The target is an FeS cluster biogenesis domain-containing protein from Ligilactobacillus saerimneri: MAQITITPAALAILKQKELTDKTMLLITDDAGGKYSIDGGACSIGGKFSIIIVDELEPQYDIKLEGPEGINFYTSNYDMTFLGDGLKLDAKYGALRLSNSNKLLDTFLGIADAKDILAYLDDKSNTEVGNC

The starting binder is an antibody Fv: VH: EVQLVQSGAEVKKPGASVKVSCKASGYKFTLRAIYWVRQAPGQGLEWIGEIIKFTDRINFNEKFKSRATLTVDTSTSTAYLELSSLRSEDTAVYYCARGSGFDYWGQGTLVTVSS VL: DIQMTQSPSSLSASVGDRVTITCKASQNILHILAWFQQKPGKAPKGLIRSASHLESGVPSRFSGSGSGTDFTLTISSLQPEDFATYYCQQAFISLWTFGQGTKVEIK

Co-folded model of the target and the binder:
């Protein structure tokens, strides 16, 4: 059973940003899925984001058990980088993520899935990539 | 093609500020990270910070957090690094780079801090 | 922070030599390590990502190996254009750090 500890400081930020009672993904930015940030799979596991979704895709079937009103989900792929003993904290107004072994990210990105998908439908730039 | 073009060399006095620009082209600018890295003369590479406009991510090496500001102008696809309270040890070439793997780099901007 | 330690700090070699550079991380970073080449007066250039994946346009004489804490960059037959400084960099956590560099010089 995957769990996430959320400190009072982090909870305050989540409430300030109106993320309570939202369905959220906690994923790596470069996972290569439909919500990929920073161009997909060119780098692995260096950055994480909270993605607000209206519906859960089948691959996001792991709930991170935390306080009531905080609904984080992730995938098996993302769990490879997240690991055990997840803790969400805050410092200098930024959400910080760690596991039982190490610090994972000092500034989580936050985006709405609809905005990501709308931006990705824009074909005005085509980049050459190997990912 | 992806390009990152930086502003020209700067000479500054201690205590001043410098603002280096990095104009990007050839990709979806707001979705990708812009990284800032510097290299003092004869030294290695030092990460300063990163910005992703789309997710409002601005992250710093703690060493620079109190003196550095990262911004983006989406209308011109330009990222900026501003470093204040300059000291002689801030003399370096400042680079912008794109992507988690640093797959594209700007040409570098020499900032010289001298009396 | 994750410290990245390269060895040697410099080496001298001849064209055609096999060159090996090592990089040690202070903690397990899986395979999430990149190698860069930098020539004087130029920006760094990515060579290898994910420990062993060559970037586009990188000659096959370059190879990378390792996982966990110990990583190796190998140049199988050194060419004149390979005299440069090489850096490793961990991308495992967001506070990305570079090794101190390895200067490869002509003998």
């Amino acid at each position: 059973m995957a769990q996430i500890t959320i400190t009072p400081a982090a909870l305050a930020i989540l409430k300030q940003k109106e993320l309570t009672d939202k369905t959220m993904l906690l994923i790596t930015d470069d996972a290569g899925g439909k919500y990929s940030i920073d161009g997909g799979a060119c780098s692995i596991g260096g950055k994480f984001s909270i993605i607000i979704v209206d519906e859960l895709e089948p691959q996001y079937d792991i709930k991170l058990e935390g306080p009531e009103g905080i609904n984080f989900y992730t995938s098996n792929y993302d769990m490879t980088f997240l690991g055990d003993g997840l803790k969400l904290d805050a410092k200098y107004g930024a959400l910080r993520l760690s596991n039982s072994n190490k610090l994972l990210d000092t500034f989580l990105g936050i985006a709405d899935a609809k905005d990501i998908l709308a931006y990705l439908d824009d074909k005005s730039n085509t980049e050459v990539g190997n990912c | 093609e992806v390009q990152l073009v930086q502003s020209g060399a700067e000479v500054k006095k201690p205590g001043a500020s410098v603002k280096v620009s990095c104009k990007a082209s050839g990709y979806k600018f707001t979705l990708r990270a812009i990284y800032w890295v510097r290299q003092a003369p004869g030294q290695g590479l030092e990460w300063i910070g990163e910005i992703i406009k789309f997710t409002d991510r601005i992250n710093f090496n703690e060493k620079f957090k109190s003196r550095a500001t990262l911004t983006v102008d989406t209308s011109t696809s330009t990222a900026y690094l501003e470093l204040s309270s300059l000291r002689s040890e801030d003399t370096a070439v400042y680079y912008c780079a794109r992507g988690s793997g640093f797959d594209y780099w700007g040409q570098g901007t020499l900032v010289t801090v001298s009396s | 922070d994750i410290q990245m330690t390269q060895s040697p700090s410099s080496l001298s070699a001849s064209v055609g030599d096999r060159v090996t550079i090592t990089c040690k991380a202070s903690q397990n970073i899986l395979h999430i390590l990149a190698w860069f080449q930098q020539k004087p007066g130029k920006a760094p250039k990515g060579l290898i990502r994910s420990a062993s994946h060559l970037e586009s346009g990188v000659p096959s004489r370059f190879s990378g190996s390792g996982s966990g804490t110990d990583f190796t960059l190998t140049i199988s037959s050194l060419q004149p254009e390979d005299f440069a400084t090489y850096y490793c960099q961990q991308a495992f956590i967001s506070l990305w750090t570079f090794g101190q560099g390895t200067k490869v010089e002509i003998k």

Heavy- and light-chain residues carry the prefixes H: and L:, and target residues carry none. Numbering runs sequentially along each chain. Every structure and binding outcome here is a computational prediction, not a measurement.

The site mixes charged and hydrophobic surfaces. CDR-H1 meets the acidic D38 and E127 and the helical Y119. CDR-H2 covers I37 and the stretch from D105 to I110, while the light chain reaches I44, K102 and T106. Each variant is built on the best design so far, called the working design, and compared with it.

## Variant 1: H:E50K

H:E50K reverses the charge of a CDR-H2 glutamate that only grazes K47. The predicted strength of binding shrinks sharply. The variant cannot be placed on the target with confidence, so its contacts are unknown, but repulsion between the new lysine and K47 is a plausible cause. The glutamate stays.

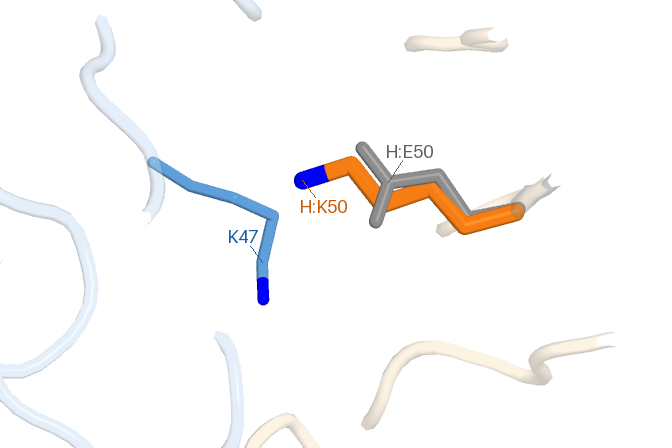
H:E50K beside K47, with the variant overlaid on the earlier pose, the old side chain gray, the new one orange and the target residue blue. Throughout, dashed lines are the polar contacts of just the one model drawn; the text follows the consensus of the predictions, so the two can differ.

## Variant 2: H:L31P

H:L31P replaces a CDR-H1 leucine that rests against Y119 and shares a backbone hydrogen bond with D38. The mutation is expected to leave affinity about the same. Proline still touches Y119, but the D38 bond disappears. New contacts elsewhere, including L:L30 with F81, may offset the loss. The working design keeps leucine.

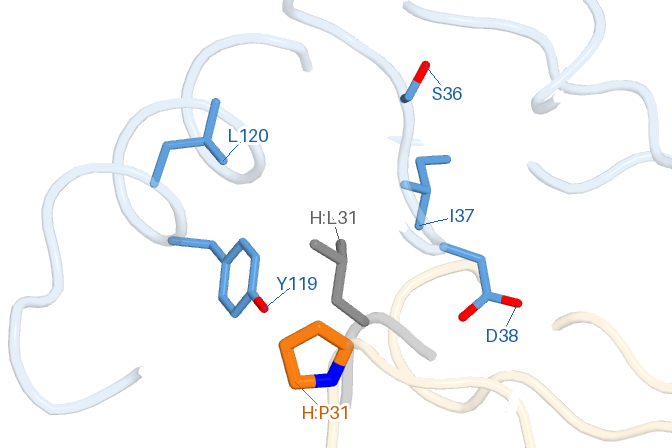
H:L31P with target residues I37, D38 and Y119.

## Variant 3: H:Y27H/H:T55Y

In CDR-H1, H:Y27 lies against E127. In CDR-H2, H:T55 touches I37, G109 and I110 and pairs its backbone with that of I110. The predicted change in binding for H:Y27H/H:T55Y is a large increase, and both mutations are carried forward.

H:Y55 preserves the backbone pairing, reaches S49 and A111, and hydrogen-bonds to the target backbone at Y35 and I37. H:H27 makes no lasting contact in this model. The larger side chain at H:55 may fill space that threonine leaves open, although the pair does not separate the two contributions.

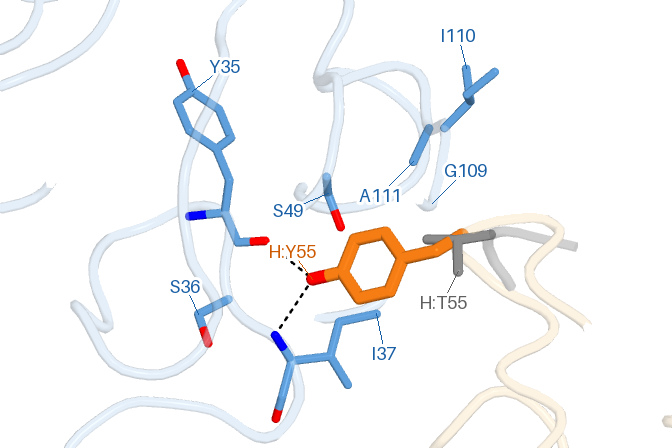
H:T55Y with target residues Y35, I37, S49, I110 and A111.

## Variant 4: H:R98Y

H:R98Y replaces a CDR-H3 arginine that forms a salt bridge with E127. Applied to the working design, it is predicted to be detrimental. Tyrosine hydrogen-bonds to E127, but H:R32 also loses its salt bridge to that residue. A neutral hydroxyl is probably a poor substitute for the charge pairing, and arginine is retained.

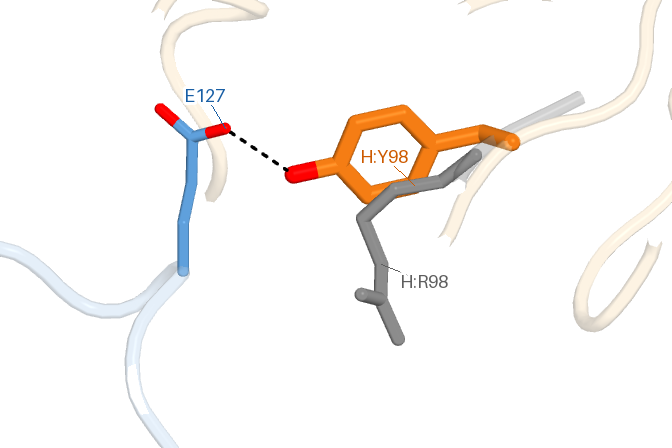
H:R98Y beside target residue E127.

## Variant 5: H:N59I/L:L95T

H:N59 in CDR-H2 hydrogen-bonds to T106 and touches F107, while L:L95 in CDR-L3 leans on T106. With H:N59I/L:L95T, the modelled binder falls far short of the working design.

Isoleucine keeps the F107 contact but has no polar group for T106, and the shorter threonine loses steady contact with the target. H:Y55 also loses its hydrogen bonds to the target backbone. Releasing T106 may therefore unsettle the rest of CDR-H2. Neither mutation is kept.

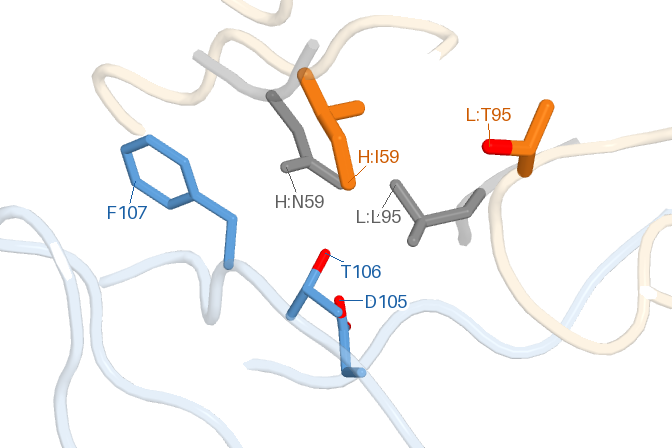
H:N59I/L:L95T with target residues D105, T106 and F107.

## Variant 6: L:Q27D

L:Q27D alters a CDR-L1 glutamine that has no consistent partner on the target. The variant is predicted to bind more tightly and becomes the working design. Aspartate settles against K102, probably drawn by its positive charge, and nearby L:L30 gains contact with F81. An idle position at the edge of an interface can thus be recruited.

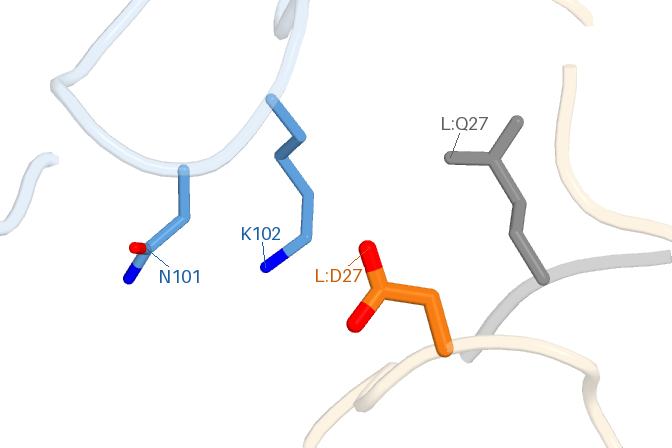
L:Q27D with target residues N101 and K102.

## Variant 7: H:R32Y

H:R32Y replaces a CDR-H1 arginine that forms salt bridges with D38 and E127 and hydrogen-bonds to the I37 backbone. The computed strength of binding drops steeply. Tyrosine lies against Y119 instead, and H:Y35 loses its hold on I44 and K47. In this setting, little seems to compensate for the lost polar contacts. The working design is unchanged.

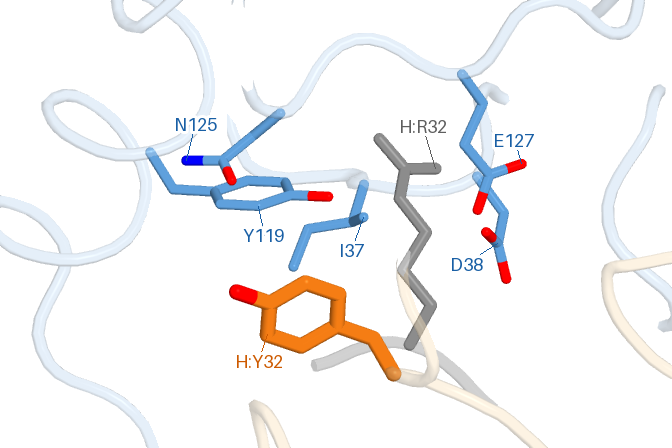
H:R32Y with target residues I37, D38, Y119 and E127.

## Variant 8: H:F54I/L:S50H

H:F54 in CDR-H2 contacts I37, D115, I116 and Y119, whereas L:S50 in CDR-L2 has no stable contact. H:F54I/L:S50H is expected to raise affinity, and both mutations are adopted.

The smaller isoleucine retains I37 and Y119, and its neighbor H:Y55 now reaches D29 and I116. Histidine touches A41 and hydrogen-bonds to the S43 backbone. The gain could come from repacking in CDR-H2, from the longer reach of histidine, or from both.

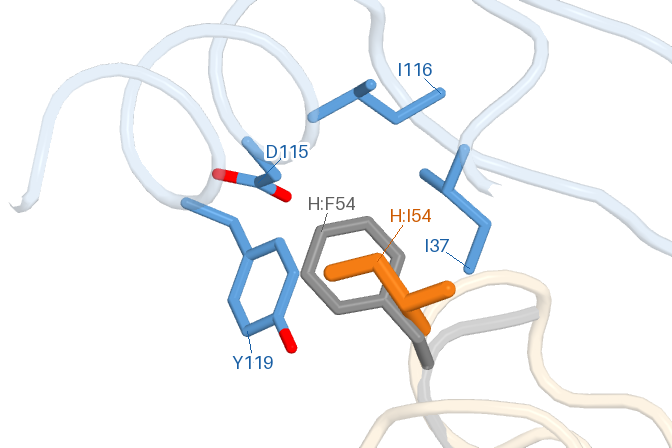
H:F54I with target residues I37, D115, I116 and Y119.

## Variant 9: H:R57I/H:G99M

H:R57 in CDR-H2 forms a salt bridge with D105, hydrogen-bonds to the F107 backbone, and lies against K47 and F107. H:G99 in CDR-H3 only brushes D38 and I44. For H:R57I/H:G99M, the predicted change in binding is a large decrease.

Isoleucine contacts K47, F107 and G109 but supplies neither polar interaction, and methionine finds no steady partner. Losing the D105 pairing is a likely cost, though bulk in place of glycine may also matter. Both mutations are discarded.

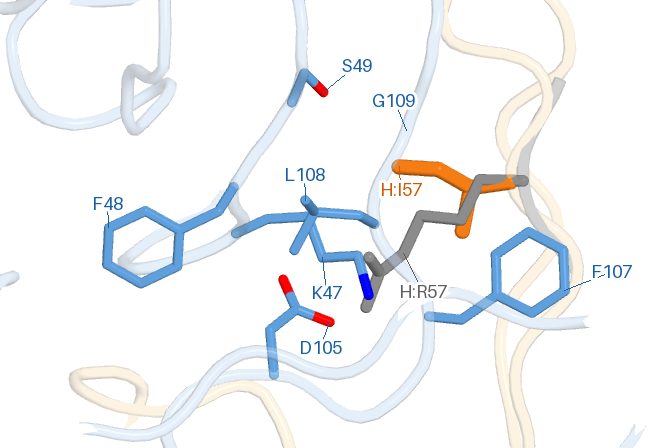
H:R57I with target residues K47, D105, F107 and G109.

## Variant 10: H:Y55T/L:H50S

H:Y55T/L:H50S restores two starting residues. H:Y55 touches D29, I37 and I116 and hydrogen-bonds to D29 and the target backbone, while L:H50 engages A41 and S43. The double reversion is predicted to be detrimental to binding.

Threonine keeps the I110 backbone pairing and touches G109 and A111, but the other hydrogen bonds vanish. Serine scarcely reaches A41. This suggests that at least one of the larger side chains contributes, and both stay.

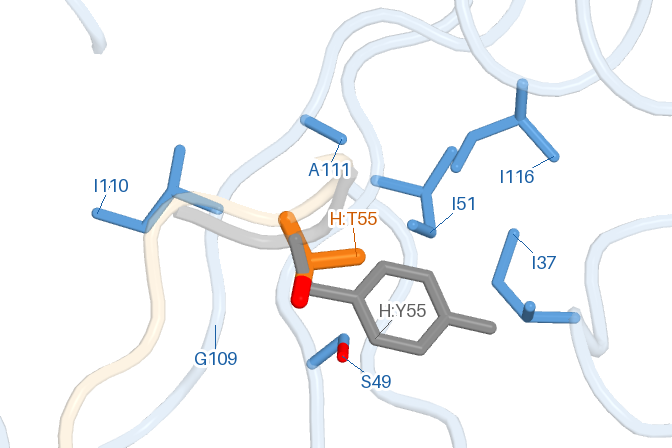
H:Y55T with target residues I37, G109, I110, A111 and I116.

## Variant 11: H:R98Y/L:F92V

H:R98Y/L:F92V changes the arginine paired with E127 and a CDR-L3 phenylalanine that covers K102 and L104. In the prediction, the variant underperforms the working design and is set aside.

Tyrosine again trades a salt bridge for a hydrogen bond, and valine merely skims G46. Because H:R98Y is unfavorable alone in variant 4, the cost of removing the phenyl ring remains uncertain.

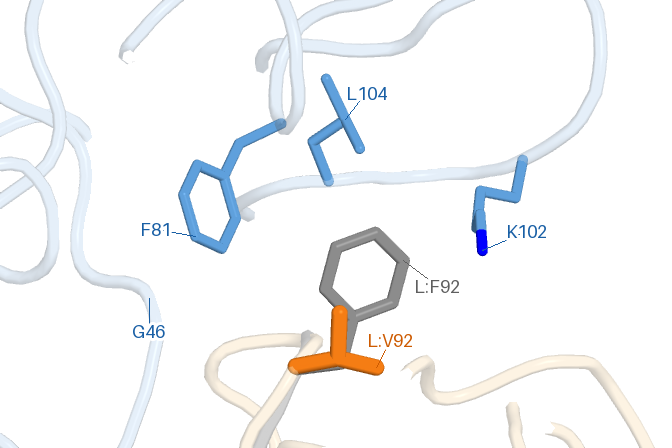
L:F92V with target residues G46, F81, K102 and L104.

## Variant 12: L:D27T/L:L95I

L:D27 sits against K102, and L:L95 against T106. With L:D27T/L:L95I, the binder is predicted to hold the target more loosely.

Isoleucine maintains the T106 contact, but threonine hardly meets K102, and L:N28 loses its backbone hydrogen bond to that lysine. Loss of the negative charge would fit variant 6, although an effect of isoleucine cannot be excluded. Neither mutation is adopted.

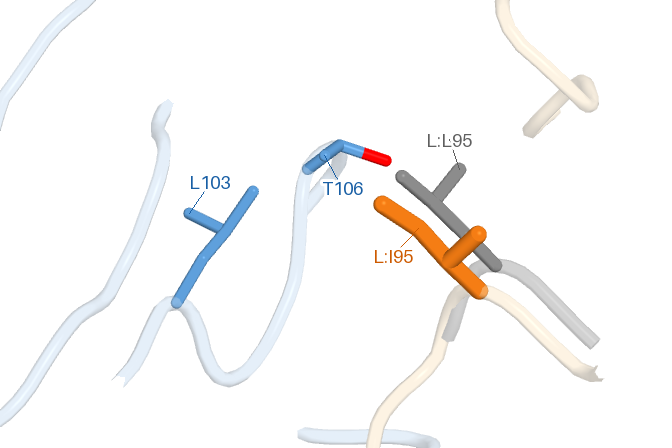
L:L95I with target residues L103 and T106.

## Variant 13: H:R32Y/L:I93T

H:R32 now contacts I37 and Y119 as well as pairing with D38 and E127. L:I93 in CDR-L3 touches K102 and L104. For H:R32Y/L:I93T, the predicted strength of binding grows, and both mutations are carried forward.

Tyrosine here lies against K123 and E127, H:S100 gains a hydrogen bond to D38, and threonine keeps the L104 contact. The contrast with variant 7 may reflect the different placement of the ring and the new partner for D38. However, this binder also differs by H:F54I, L:S50H and L:I93T, so the gain cannot be assigned to tyrosine.

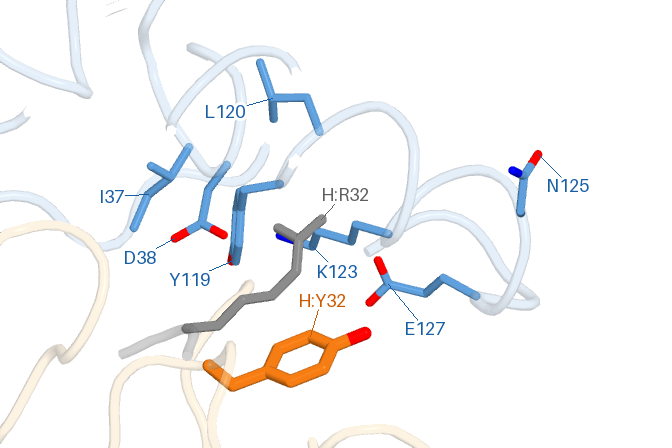
H:R32Y with target residues D38, Y119, K123 and E127.

## Variant 14: H:F102V

H:F102V shortens a CDR-H3 side chain that rests on I44. It is expected to leave affinity essentially intact. Valine still reaches I44, suggesting that a small hydrophobic group suffices. With no clear gain, phenylalanine stays.

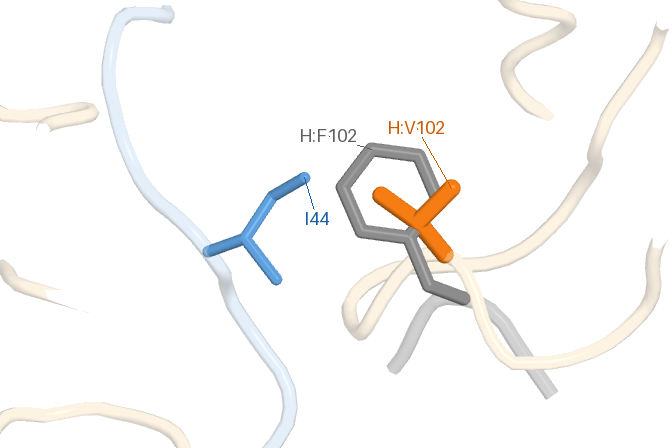
H:F102V beside target residue I44.

## The resulting design

The best design is variant 13, which carries H:Y27H/H:R32Y/H:F54I/H:T55Y and L:Q27D/L:S50H/L:I93T. It is predicted to bind far better than the starting antibody, and its interface is modelled with confidence.

Its sequence is: VH: EVQLVQSGAEVKKPGASVKVSCKASGHKFTLYAIYWVRQAPGQGLEWIGEIIKIYDRINFNEKFKSRATLTVDTSTSTAYLELSSLRSEDTAVYYCARGSGFDYWGQGTLVTVSS VL: DIQMTQSPSSLSASVGDRVTITCKASDNILHILAWFQQKPGKAPKGLIRHASHLESGVPSRFSGSGSGTDFTLTISSLQPEDFATYYCQQAFTSLWTFGQGTKVEIK

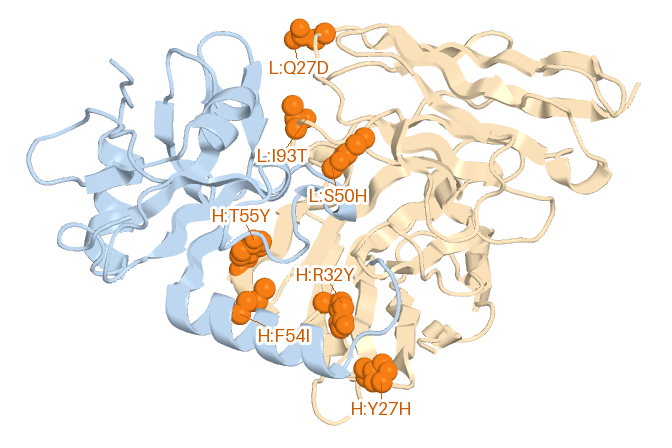
The whole final complex, with the target pale blue, the binder pale orange and side chains that differ from the start as orange spheres.

## What the target wants from a binder

The predictions favor complementary charges: arginine at H:98 for E127, aspartate at L:27 for K102, and probably arginine at H:57 for D105. They also favor rings that can both pack and hydrogen-bond, with tyrosine at H:55 near D29 and I37 and histidine at L:50 near A41 and S43. Around T106, they prefer asparagine at H:59 with leucine at L:95. Support for these ring and T106 positions comes only from paired mutations.

Hydrophobic contacts at H:31, H:54 and H:102 appear more tolerant of a change in shape. The models disfavor lysine at H:50 beside K47, and generally disfavor removing a salt bridge or side-chain hydrogen bond without compensation. At H:32 the preference depends on context, so tyrosine there is best judged together with the mutations that accompany it.